# Fitting an antibody to a speriolin-domain protein

A tyrosine in a loop, with helices on either side, marks the site on this target: a speriolin C-terminal domain-containing protein from Euechinoidea, or possibly one domain of it. The binder is an antibody Fv. Every structure and effect on binding described here is a model's prediction, not an experimental finding.

Target sequence: MASPDTIIFGEVAFQLERVVLSRVFRGGSKQLTGYTLSNMEKMIQSHYDNHERPMLGRQLDEIEGELHMCGWDRDYHPGLVAHLIKKFGTFPTNTKAKSAARKRGWTEPQALKEEVLWRIPKEYIHDMIIILDCFFYLSEKYNISLFTW

Starting design: VH: QVQLVQSGAEVKKPGSSVKVSCKASGGSVSIHRLSWVRQAPGQGLEWMGWIIALLDKINYAQKFQGRVIITADESSNTAYMELNSLKSEDTAVYYCAKQFYEVTLRGGRYFYELTVIWGQGTMVTVSS VL: DIVLTQTPLSLPVSLGDQASISCRSSQSLLSSYRYTYLHWYLQKPGQSPKLLIYKVSNRQSGVPDRFSGSGSGTDFTLKISRVEAEDLGVYFCSQYGKGGRETFGAGTKLELK

Predicted structure:
């Protein structure tokens, strides 16, 4: 159903989600199964004790401040990420995502950005720019290899 | 440019209902938060609720919970606010407002600006 | 719900005066995410509100630089360095909180003496 041309919309959203979760929950004691951008605060309160909660809360505040500089809206974009993942899908593995990126010439952030924005339906363009800028900002700042460019 | 055009003024009897429409142009009614705010004559602004239709998210002010229904119709690009069991104190101008980031490209950089666009308002008068 | 208290409720001025409007919140707006959704609107007679300042201090495009916003935590201020006739009207502060709830201040009427 989904092709590599449209799966990339969901995959970028998914990769951003995983990067953010890895930053917020770094040093934490729990697996991140079922965690999303929308439920982070709830998971901090319900799955961690008073020993870990302050550290995770500070890390959440830190990342949200950084995303905010890229235009992130904490009450909108987490839900949009979930919507994009559901609507467009993701590659089954990181290997498939990397392979698709190489085959399509998405080896640099600017090239990926141009390819995504050219293809995505116009109603998503403004928010996809925000998602992509968040994605590239975090990758550069934290040396996190998303597609192993 | 995004614009919001609301339905015309209405005169209603106590106990009845009103449904105000808010048609968007130049942007989608469903993608970003769309709020409903009212203003009684000579009074301040009072938030009633918002919808993010794309995300199936709705939030109502507690004062209006149970009396207000906020919806959106993507095919007509129109949002609606229905207020039930009208009382004379519901006489007000009802506004829709759409909040989103505008993104512009200047000198090879993207700039992000929070934007709020308001409809023209709909006067609803509740009287015997 | 967070209550926003504006002072003064009426601010008579002469053209060219500096004007200062306060908005105080019943709870700190700072603590959630290192940023504050505290906005300022101007409503001229017979018109819809128009956004002037968003997130405390950011001017909307087209808003003259005589408008400035400042503050943090619970105390916020809108200043107009030199009031012009087009600045007359009612100013509202608003906030958008962590629970997704919006509130507005009662308004400050900027009017000629």
């Amino acid at each position: 159903m989904a092709s590599p041309d449209t799966i990339i919309f969901g995959e970028v959203a998914f990769q951003l989600e995983r990067v953010v979760l890895s930053r917020v929950f770094r040093g934490g004691s729990k697996q991140l199964t079922g965690y999303t951008l929308s439920n982070m605060e709830k998971m901090i309160q319900s799955h961690y004790d008073n020993h870990e909660r302050p550290m995770l809360g500070r890390q959440l505040d830190e990342i949200e401040g950084e995303l905010h500089m890229c235009g992130w809206d904490r009450d909108y974009h987490p839900g949009l990420v979930a919507h994009l993942i559901k609507k467009f899908g993701t590659f089954p593995t990181n290997t498939k995502a990397k392979s698709a990126a190489r085959k399509r010439g998405w080896t640099e952030p600017q090239a990926l950005k141009e390819e995504v924005l050219w293809r995505i339906p116009k109603e998503y363009i403004h928010d996809m720019i925000i998602i992509l800028d968040c994605f590239f900002y975090l990758s550069e700042k934290y040396n996190i290899s998303l597609f192993t460019w | 440019q995004v614009q919001l055009v609301q339905s015309g003024a209405e005169v209603k009897k106590p106990g009845s209902s009103v449904k105000v429409s808010c048609k968007a142009s130049g942007g989608s009614v469903s993608i970003h938060r769309l709020s409903w705010v009212r203003q009684a004559p000579g009074q301040g602004l009072e938030w009633m609720g918002w919808i993010i239709a794309l995300l199936d998210k709705i939030n109502y002010a507690q004062k209006f919970q149970g009396r207000v229904i906020i919806t959106a119709d993507e095919s007509s690009n129109t949002a609606y606010m229905e207020l039930n069991s009208l009382k004379s104190e519901d006489t007000a101008v009802y506004y829709c407002a759409k909040q989103f980031y505008e993104v512009t490209l200047r000198g090879g950089r993207y700039f992000y600006e929070l934007t709020v666009i308001w409809g023209q308002g709909t006067m609803v008068t509740v009287s015997s | 719900d967070i209550v926003l208290t504006q002072t003064p409720l009426s601010l008579p001025v002469s053209l060219g005066d500096q004007a200062s409007i306060s908005c105080r919140s019943s709870q700190s707006l700072l603590s959630s995410y290192r940023y504050t959704y505290l906005h300022w609107y101007l409503q001229k007679p017979g018109q819809s509100p128009k956004l002037l300042i968003y997130k405390v201090s950011n001017r909307q495009s087209g808003v003259p630089d005589r408008f400035s916003g400042s503050g943090s935590g619970t105390d916020f201020t809108l200043k107009i360095s030199r009031v012009e006739a087009e600045d007359l009207g009612v100013y509202f502060c608003s906030q958008y909180g962590k629970g997704g709830r919006e509130t507005f201040g009662a308004g400050t009427k900027l009017e000629l003496k």

H: and L: mark the binder's heavy and light chains, and unprefixed residues belong to the target. Numbering is sequential along each chain, with no antibody scheme applied. Each candidate is built on and compared with the template, the best design so far.

## Candidate 1

Problem: What follows from isoleucine in place of H:Val103, in CDR-H3?

Solution: The candidate scores far above the template and replaces it. Both side chains rest against His126 and Ile129, so the extra carbon may simply fill this partly greasy helical surface better. Elsewhere, L:Tyr37 gains packing and a hydrogen bond with His68, while H:Ile31 loses its backbone bond to Tyr76.

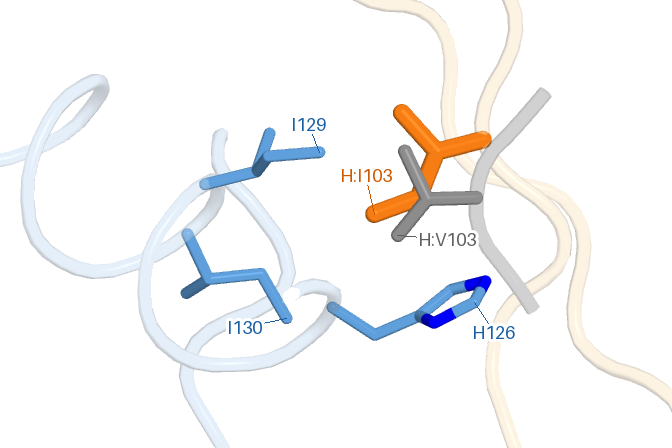
Isoleucine in place of H:Val103 near His126, Ile129 and Ile130, with the old side chain gray, the new one orange and target residues blue. Dashes in these pictures mark polar contacts in a single prediction; the text counts only contacts that most of the models share.

## Candidate 2

Problem: How does lysine in place of L:Tyr35, in CDR-L1, fare?

Solution: It scores far below the template. Tyrosine lies against Gly65 and His68 and hydrogen-bonds to the histidine. Lysine keeps only the His68 packing and brings a positive charge close to Arg74, so lost contact and repulsion probably both contribute.

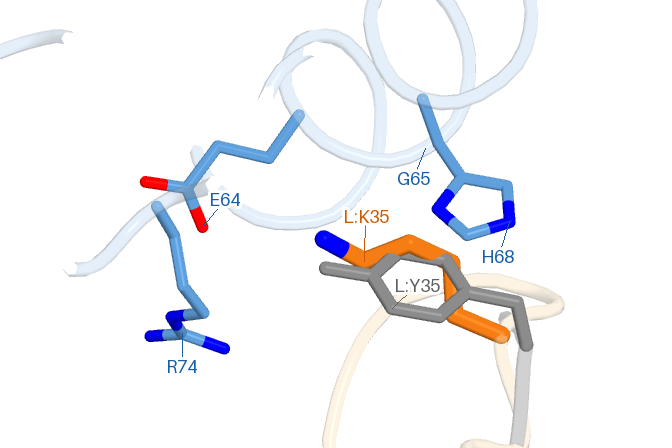
Lysine in place of L:Tyr35, with Gly65, His68 and Arg74.

## Candidate 3

Problem: What does asparagine in place of L:Tyr33, also in CDR-L1, do?

Solution: The result falls far below the template. Tyrosine packs against Glu64 and Arg74 and hydrogen-bonds to the arginine. The variant cannot be docked reliably, which suggests that, with these neighbors in the loop, a short amide cannot cover for the ring.

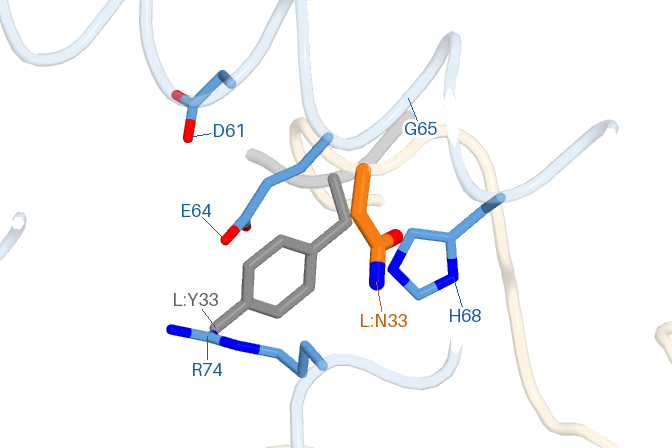
Asparagine in place of L:Tyr33, overlaid on the template's pose near Glu64 and Arg74.

## Candidate 4

Problem: Consider valine in place of H:His32, phenylalanine in place of H:Tyr101, arginine in place of H:Tyr110 and asparagine in place of L:Tyr37. How does the set compare?

Solution: Together they score far below the template. Valine loses the CDR-H1 hydrogen bond to Asp127 and only grazes Tyr76, while asparagine nearly lets go of His68. In CDR-H3, phenylalanine keeps the Gly71 contact, and arginine forms a salt bridge with Asp133 but approaches the like-charged Lys113. No single substitution can be blamed.

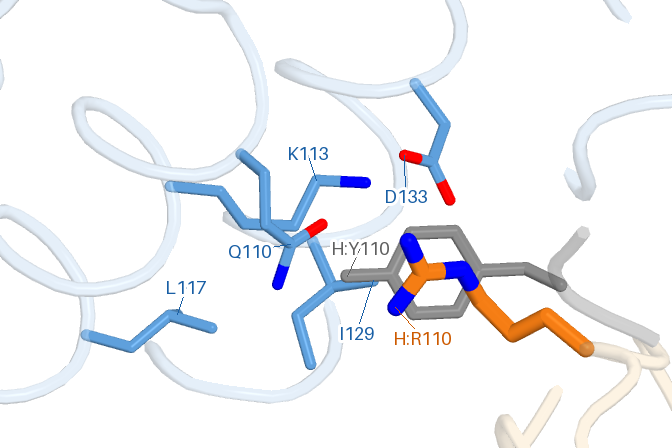
Arginine in place of H:Tyr110, with Lys113, Ile129 and Asp133.

## Candidate 5

Problem: What comes of lysine in place of H:Leu55, in CDR-H2, with serine in place of L:Tyr96, in CDR-L3?

Solution: This pair scores far below the template. Leucine packs against Tyr76 and Gly79, and tyrosine touches and hydrogen-bonds to Asp75. The variant has no dependable pose. Adding charge at a hydrophobic contact or shortening the reach toward Asp75 could each be responsible.

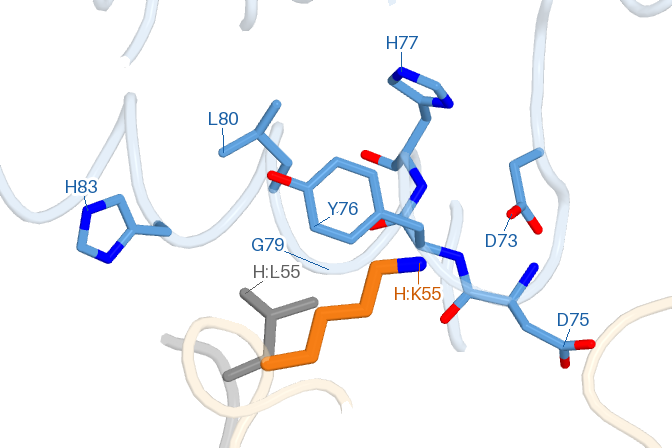
Lysine in place of H:Leu55, overlaid on the template's pose near Tyr76, Gly79 and Leu80.

## Candidate 6

Problem: What about valine in place of H:Leu55, with lysine in place of H:Glu102 in CDR-H3?

Solution: The candidate scores above the template, and both substitutions carry forward. Valine keeps Tyr76 and Gly79 and adds Leu80, a hydrophobic partner. L:Tyr33 also picks up Asp61 and Glu62. Neither residue at H:102 holds a steady contact, but a longer-range charge effect is possible, so the credit cannot be divided.

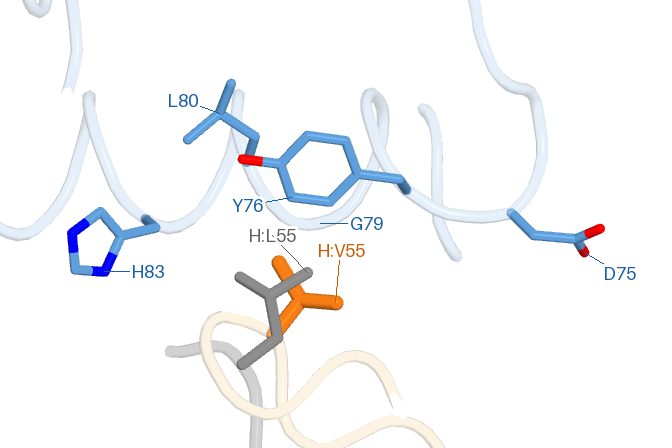
Valine in place of H:Leu55, with Tyr76, Gly79 and Leu80.

## Candidate 7

Problem: Take alanine in place of H:Lys57, valine in place of H:Ile103, leucine in place of L:Arg34 and proline in place of L:Gly100. What results?

Solution: The combination lands far below the template. Alanine gives up the CDR-H2 salt bridge and hydrogen bond to Asp75, a plausible cost. Valine still touches His126, Ile129 and Ile130 and adds a backbone bond to His126, but undoes an earlier gain. The two light-chain positions have little or no contact before or after.

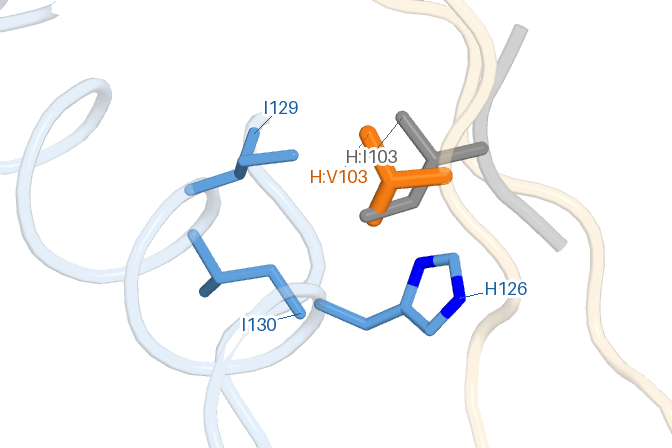
Valine in place of H:Ile103, with His126, Ile129 and Ile130.

## Candidate 8

Problem: How does threonine in place of H:Leu54, in CDR-H2, fare with methionine in place of L:Tyr96?

Solution: The score drops far below the template's. Threonine keeps His83 but loses leucine's packing against Tyr76. Methionine, lacking a hydroxyl, loses Asp75. New hydrogen bonds from L:Lys55 to His68 and from the L:Gly100 backbone to Asp75 apparently do not compensate.

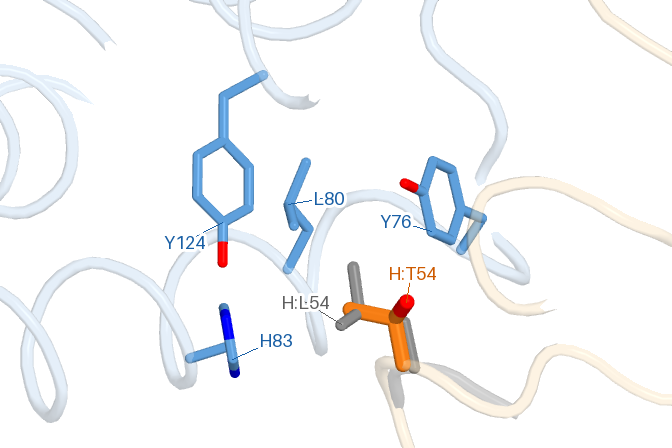
Threonine in place of H:Leu54, with Tyr76 and His83.

## Candidate 9

Problem: What is the effect of asparagine in place of H:His32, in CDR-H1?

Solution: It scores about level with the template, which stays. Histidine packs against Tyr76 and His126 and hydrogen-bonds to His126 and Asp127, whereas asparagine only brushes Tyr76 and Asp127. The contacts do not explain why so little changes, though the result suggests these bonds are dispensable.

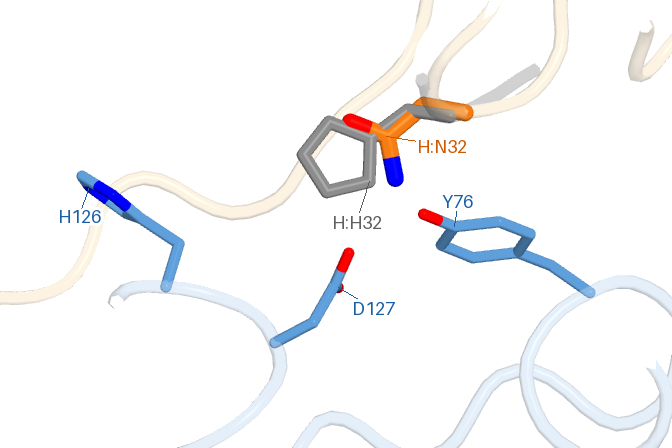
Asparagine in place of H:His32, with Tyr76, His126 and Asp127.

## Candidate 10

Problem: What happens with isoleucine in place of H:His32 and histidine in place of L:Lys98, in CDR-L3?

Solution: This candidate scores far below the template. The original lysine forms salt bridges with Glu41 and Asp61 and contacts Arg74, and the variant finds no reliable placement. Mostly neutral histidine may be a poor partner for those acids, or isoleucine may sit badly beside Asp127, where polar asparagine is tolerated.

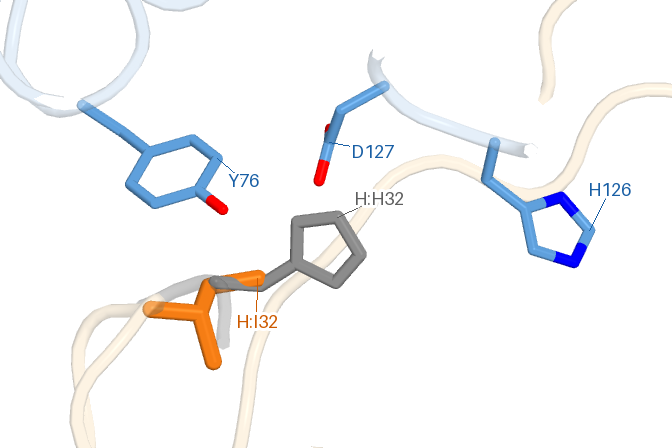
Isoleucine in place of H:His32, with Tyr76, His126 and Asp127.

## Candidate 11

Problem: How do glutamate in place of H:Lys57 and aspartate in place of L:Tyr33 compare?

Solution: The two acids score far below the template. Glutamate replaces the salt bridge to Asp75 with a faint contact between like charges, and H:Trp50 also loses Asp75. Aspartate pairs with Arg74 but trades packing on Asp61 and Glu62 for Glu64, another acid. Negative charge plausibly suits neither spot.

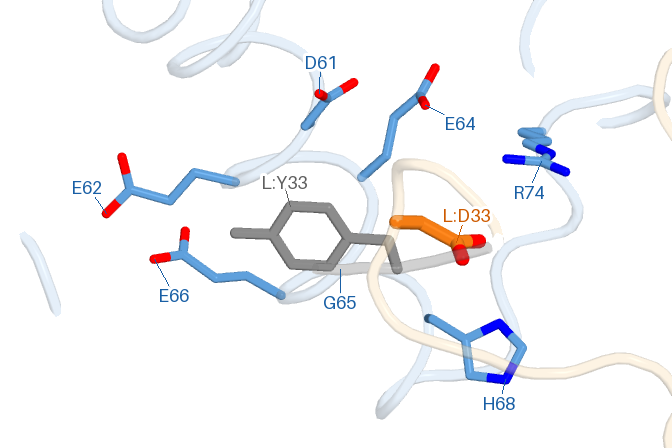
Aspartate in place of L:Tyr33, with Asp61, Glu62, Glu64 and Arg74.

## Candidate 12

Problem: What does leucine in place of H:Ile103 do?

Solution: The isomer scores far below the template. Leucine keeps His126 and Ile129 but misses Ile130, and H:His32 loses its packing against His126. The two side chains have the same size, so shape is the likely cause: isoleucine branches nearer the backbone.

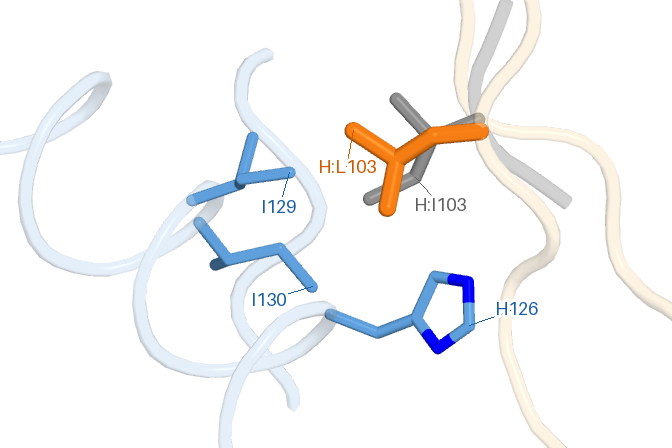
Leucine in place of H:Ile103, with His126, Ile129 and Ile130.

## Candidate 13

Problem: What follows from leucine in place of H:Ile31, in CDR-H1, and leucine in place of L:Tyr96?

Solution: Far below the template is where this pair scores. Position H:31 touches Glu123 either way, but leucine at L:96 cannot reproduce the hydrogen bond to Asp75 and loses contact. H:Val55 also comes away from Tyr76 and Leu80, suggesting a looser fit around the target's loop.

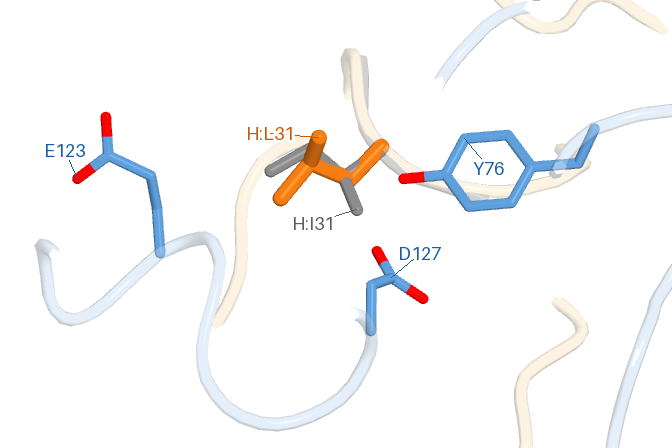
Leucine in place of H:Ile31, with Tyr76, Glu123 and Asp127.

## Candidate 14

Problem: How does histidine in place of H:Ile52, in CDR-H2, fare with valine in place of L:Tyr96?

Solution: The candidate scores below the template. Histidine keeps Tyr76 but loses Asp75, valine loses Asp75 too, and the salt bridge from H:Lys57 disappears. The L:Gly100 backbone gains a hydrogen bond to that aspartate, probably too little to replace the rest.

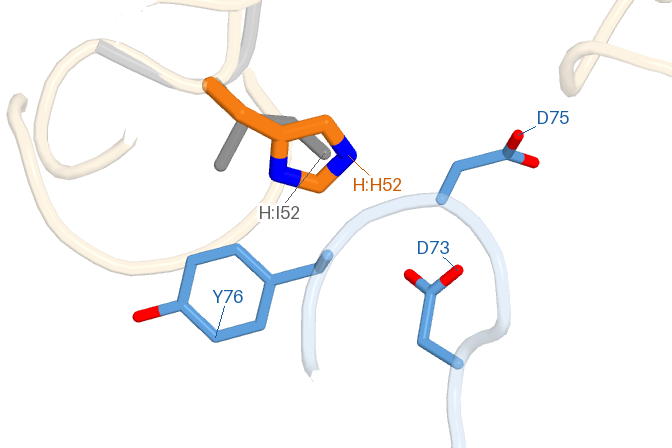
Histidine in place of H:Ile52, with Asp75 and Tyr76.

## Candidate 15

Problem: Combine asparagine in place of H:Ile31 with three CDR-L1 substitutions: glutamine in place of L:Ser31, lysine in place of L:Ser32 and asparagine in place of L:Tyr33. What results?

Solution: The set scores above the template and succeeds it. Neither serine holds a steady contact, whereas glutamine hydrogen-bonds to Arg74 and lysine lies against Asp61. L:Asn33 touches Glu64 instead of Asp61 and Glu62, and H:Asn31 only skims Tyr76 and Glu123. Elsewhere, H:Tyr112 and L:Lys55 gain hydrogen bonds to the Cys70 backbone and His68, respectively. Asparagine at L:33 scores poorly alone in candidate 3, so its longer neighbors may be taking over the tyrosine's role, although no substitution is isolated here.

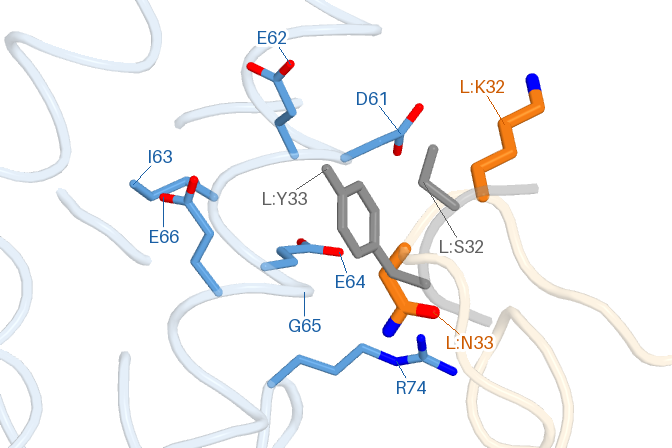
Asparagine in place of L:Tyr33 and lysine in place of L:Ser32, with Asp61, Glu64 and Arg74.

## Candidate 16

Problem: What comes of serine in place of H:Leu54 with phenylalanine in place of H:Tyr101?

Solution: They score below the template. Serine loses His83 and hardly reaches Tyr76. Phenylalanine packs against Gly71 rather than His68, and this position's backbone bond to His126 is gone. Either the smaller side chain or the shifted ring could account for the decline.

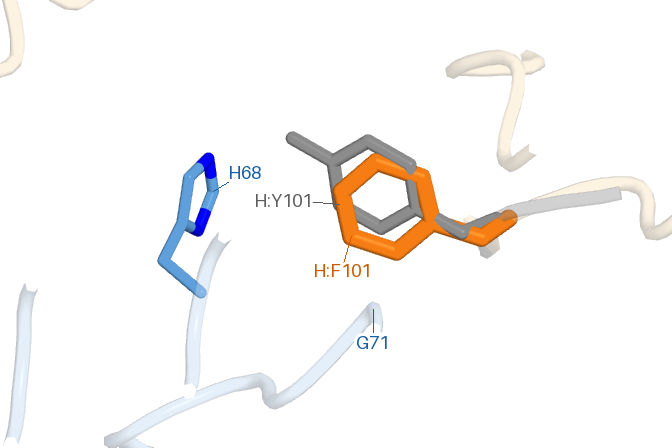
Phenylalanine in place of H:Tyr101, with His68 and Gly71.

## Candidate 17

Problem: What is the effect of isoleucine in place of H:Val55?

Solution: The score is much the same, and the template stays. Both residues pack against Tyr76 and Gly79, so this position appears to accept either branched hydrophobic side chain.

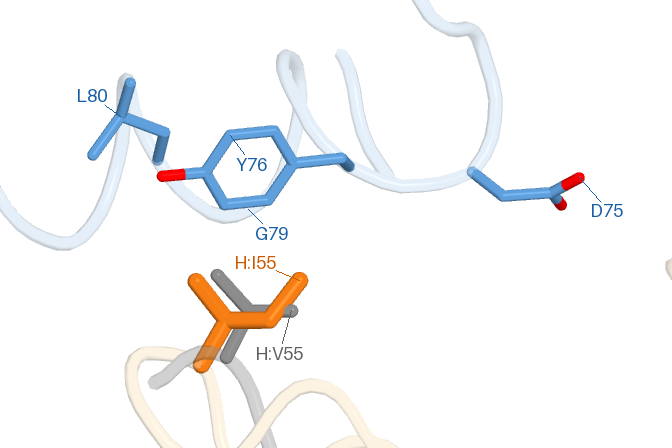
Isoleucine in place of H:Val55, with Tyr76 and Gly79.

## What the predictions favor

The best design is candidate 15, which also carries the substitutions from candidates 1 and 6. It scores far above the start, and its predicted interface is confident.

Final design: VH: QVQLVQSGAEVKKPGSSVKVSCKASGGSVSNHRLSWVRQAPGQGLEWMGWIIALVDKINYAQKFQGRVIITADESSNTAYMELNSLKSEDTAVYYCAKQFYKITLRGGRYFYELTVIWGQGTMVTVSS VL: DIVLTQTPLSLPVSLGDQASISCRSSQSLLQKNRYTYLHWYLQKPGQSPKLLIYKVSNRQSGVPDRFSGSGSGTDFTLKISRVEAEDLGVYFCSQYGKGGRETFGAGTKLELK

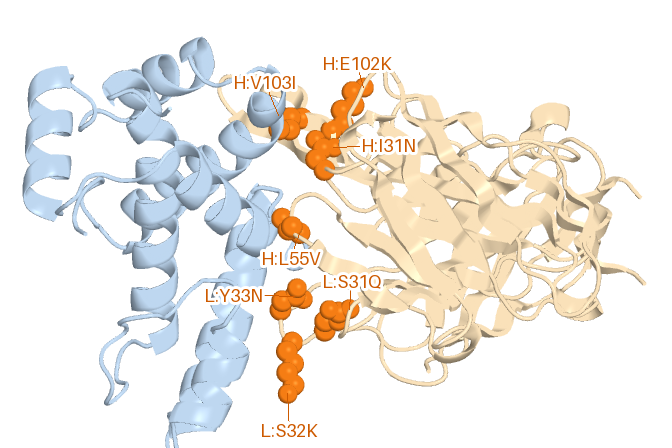
The whole final complex, with the target pale blue, the binder pale orange and side chains that differ from the start as orange spheres.

Against His126, Ile129 and Ile130, the predictions favor isoleucine at H:103 over valine or leucine. Nearby, tyrosines at H:101, H:110 and H:112 stay in the best design, the last two packing and hydrogen-bonding around Lys113 and Asp133.

Around Tyr76, Gly79 and His83, they favor hydrophobic side chains: isoleucine at H:52, leucine at H:54, and valine or isoleucine at H:55. Position H:32 accepts histidine or asparagine. Asp75 appears to want lysine at H:57 and tyrosine at L:96. Every candidate replacing either scores lower, though always with other substitutions present.

On the light-chain side, the predictions favor tyrosine at L:35 against His68, with L:Tyr37 alongside, and the combination of L:Gln31, L:Lys32 and L:Asn33 facing Arg74, Asp61 and Glu64. They argue against lysine at L:35 near Arg74, against removing the L:33 ring on its own and, less certainly, against acids facing Asp75 or Glu64.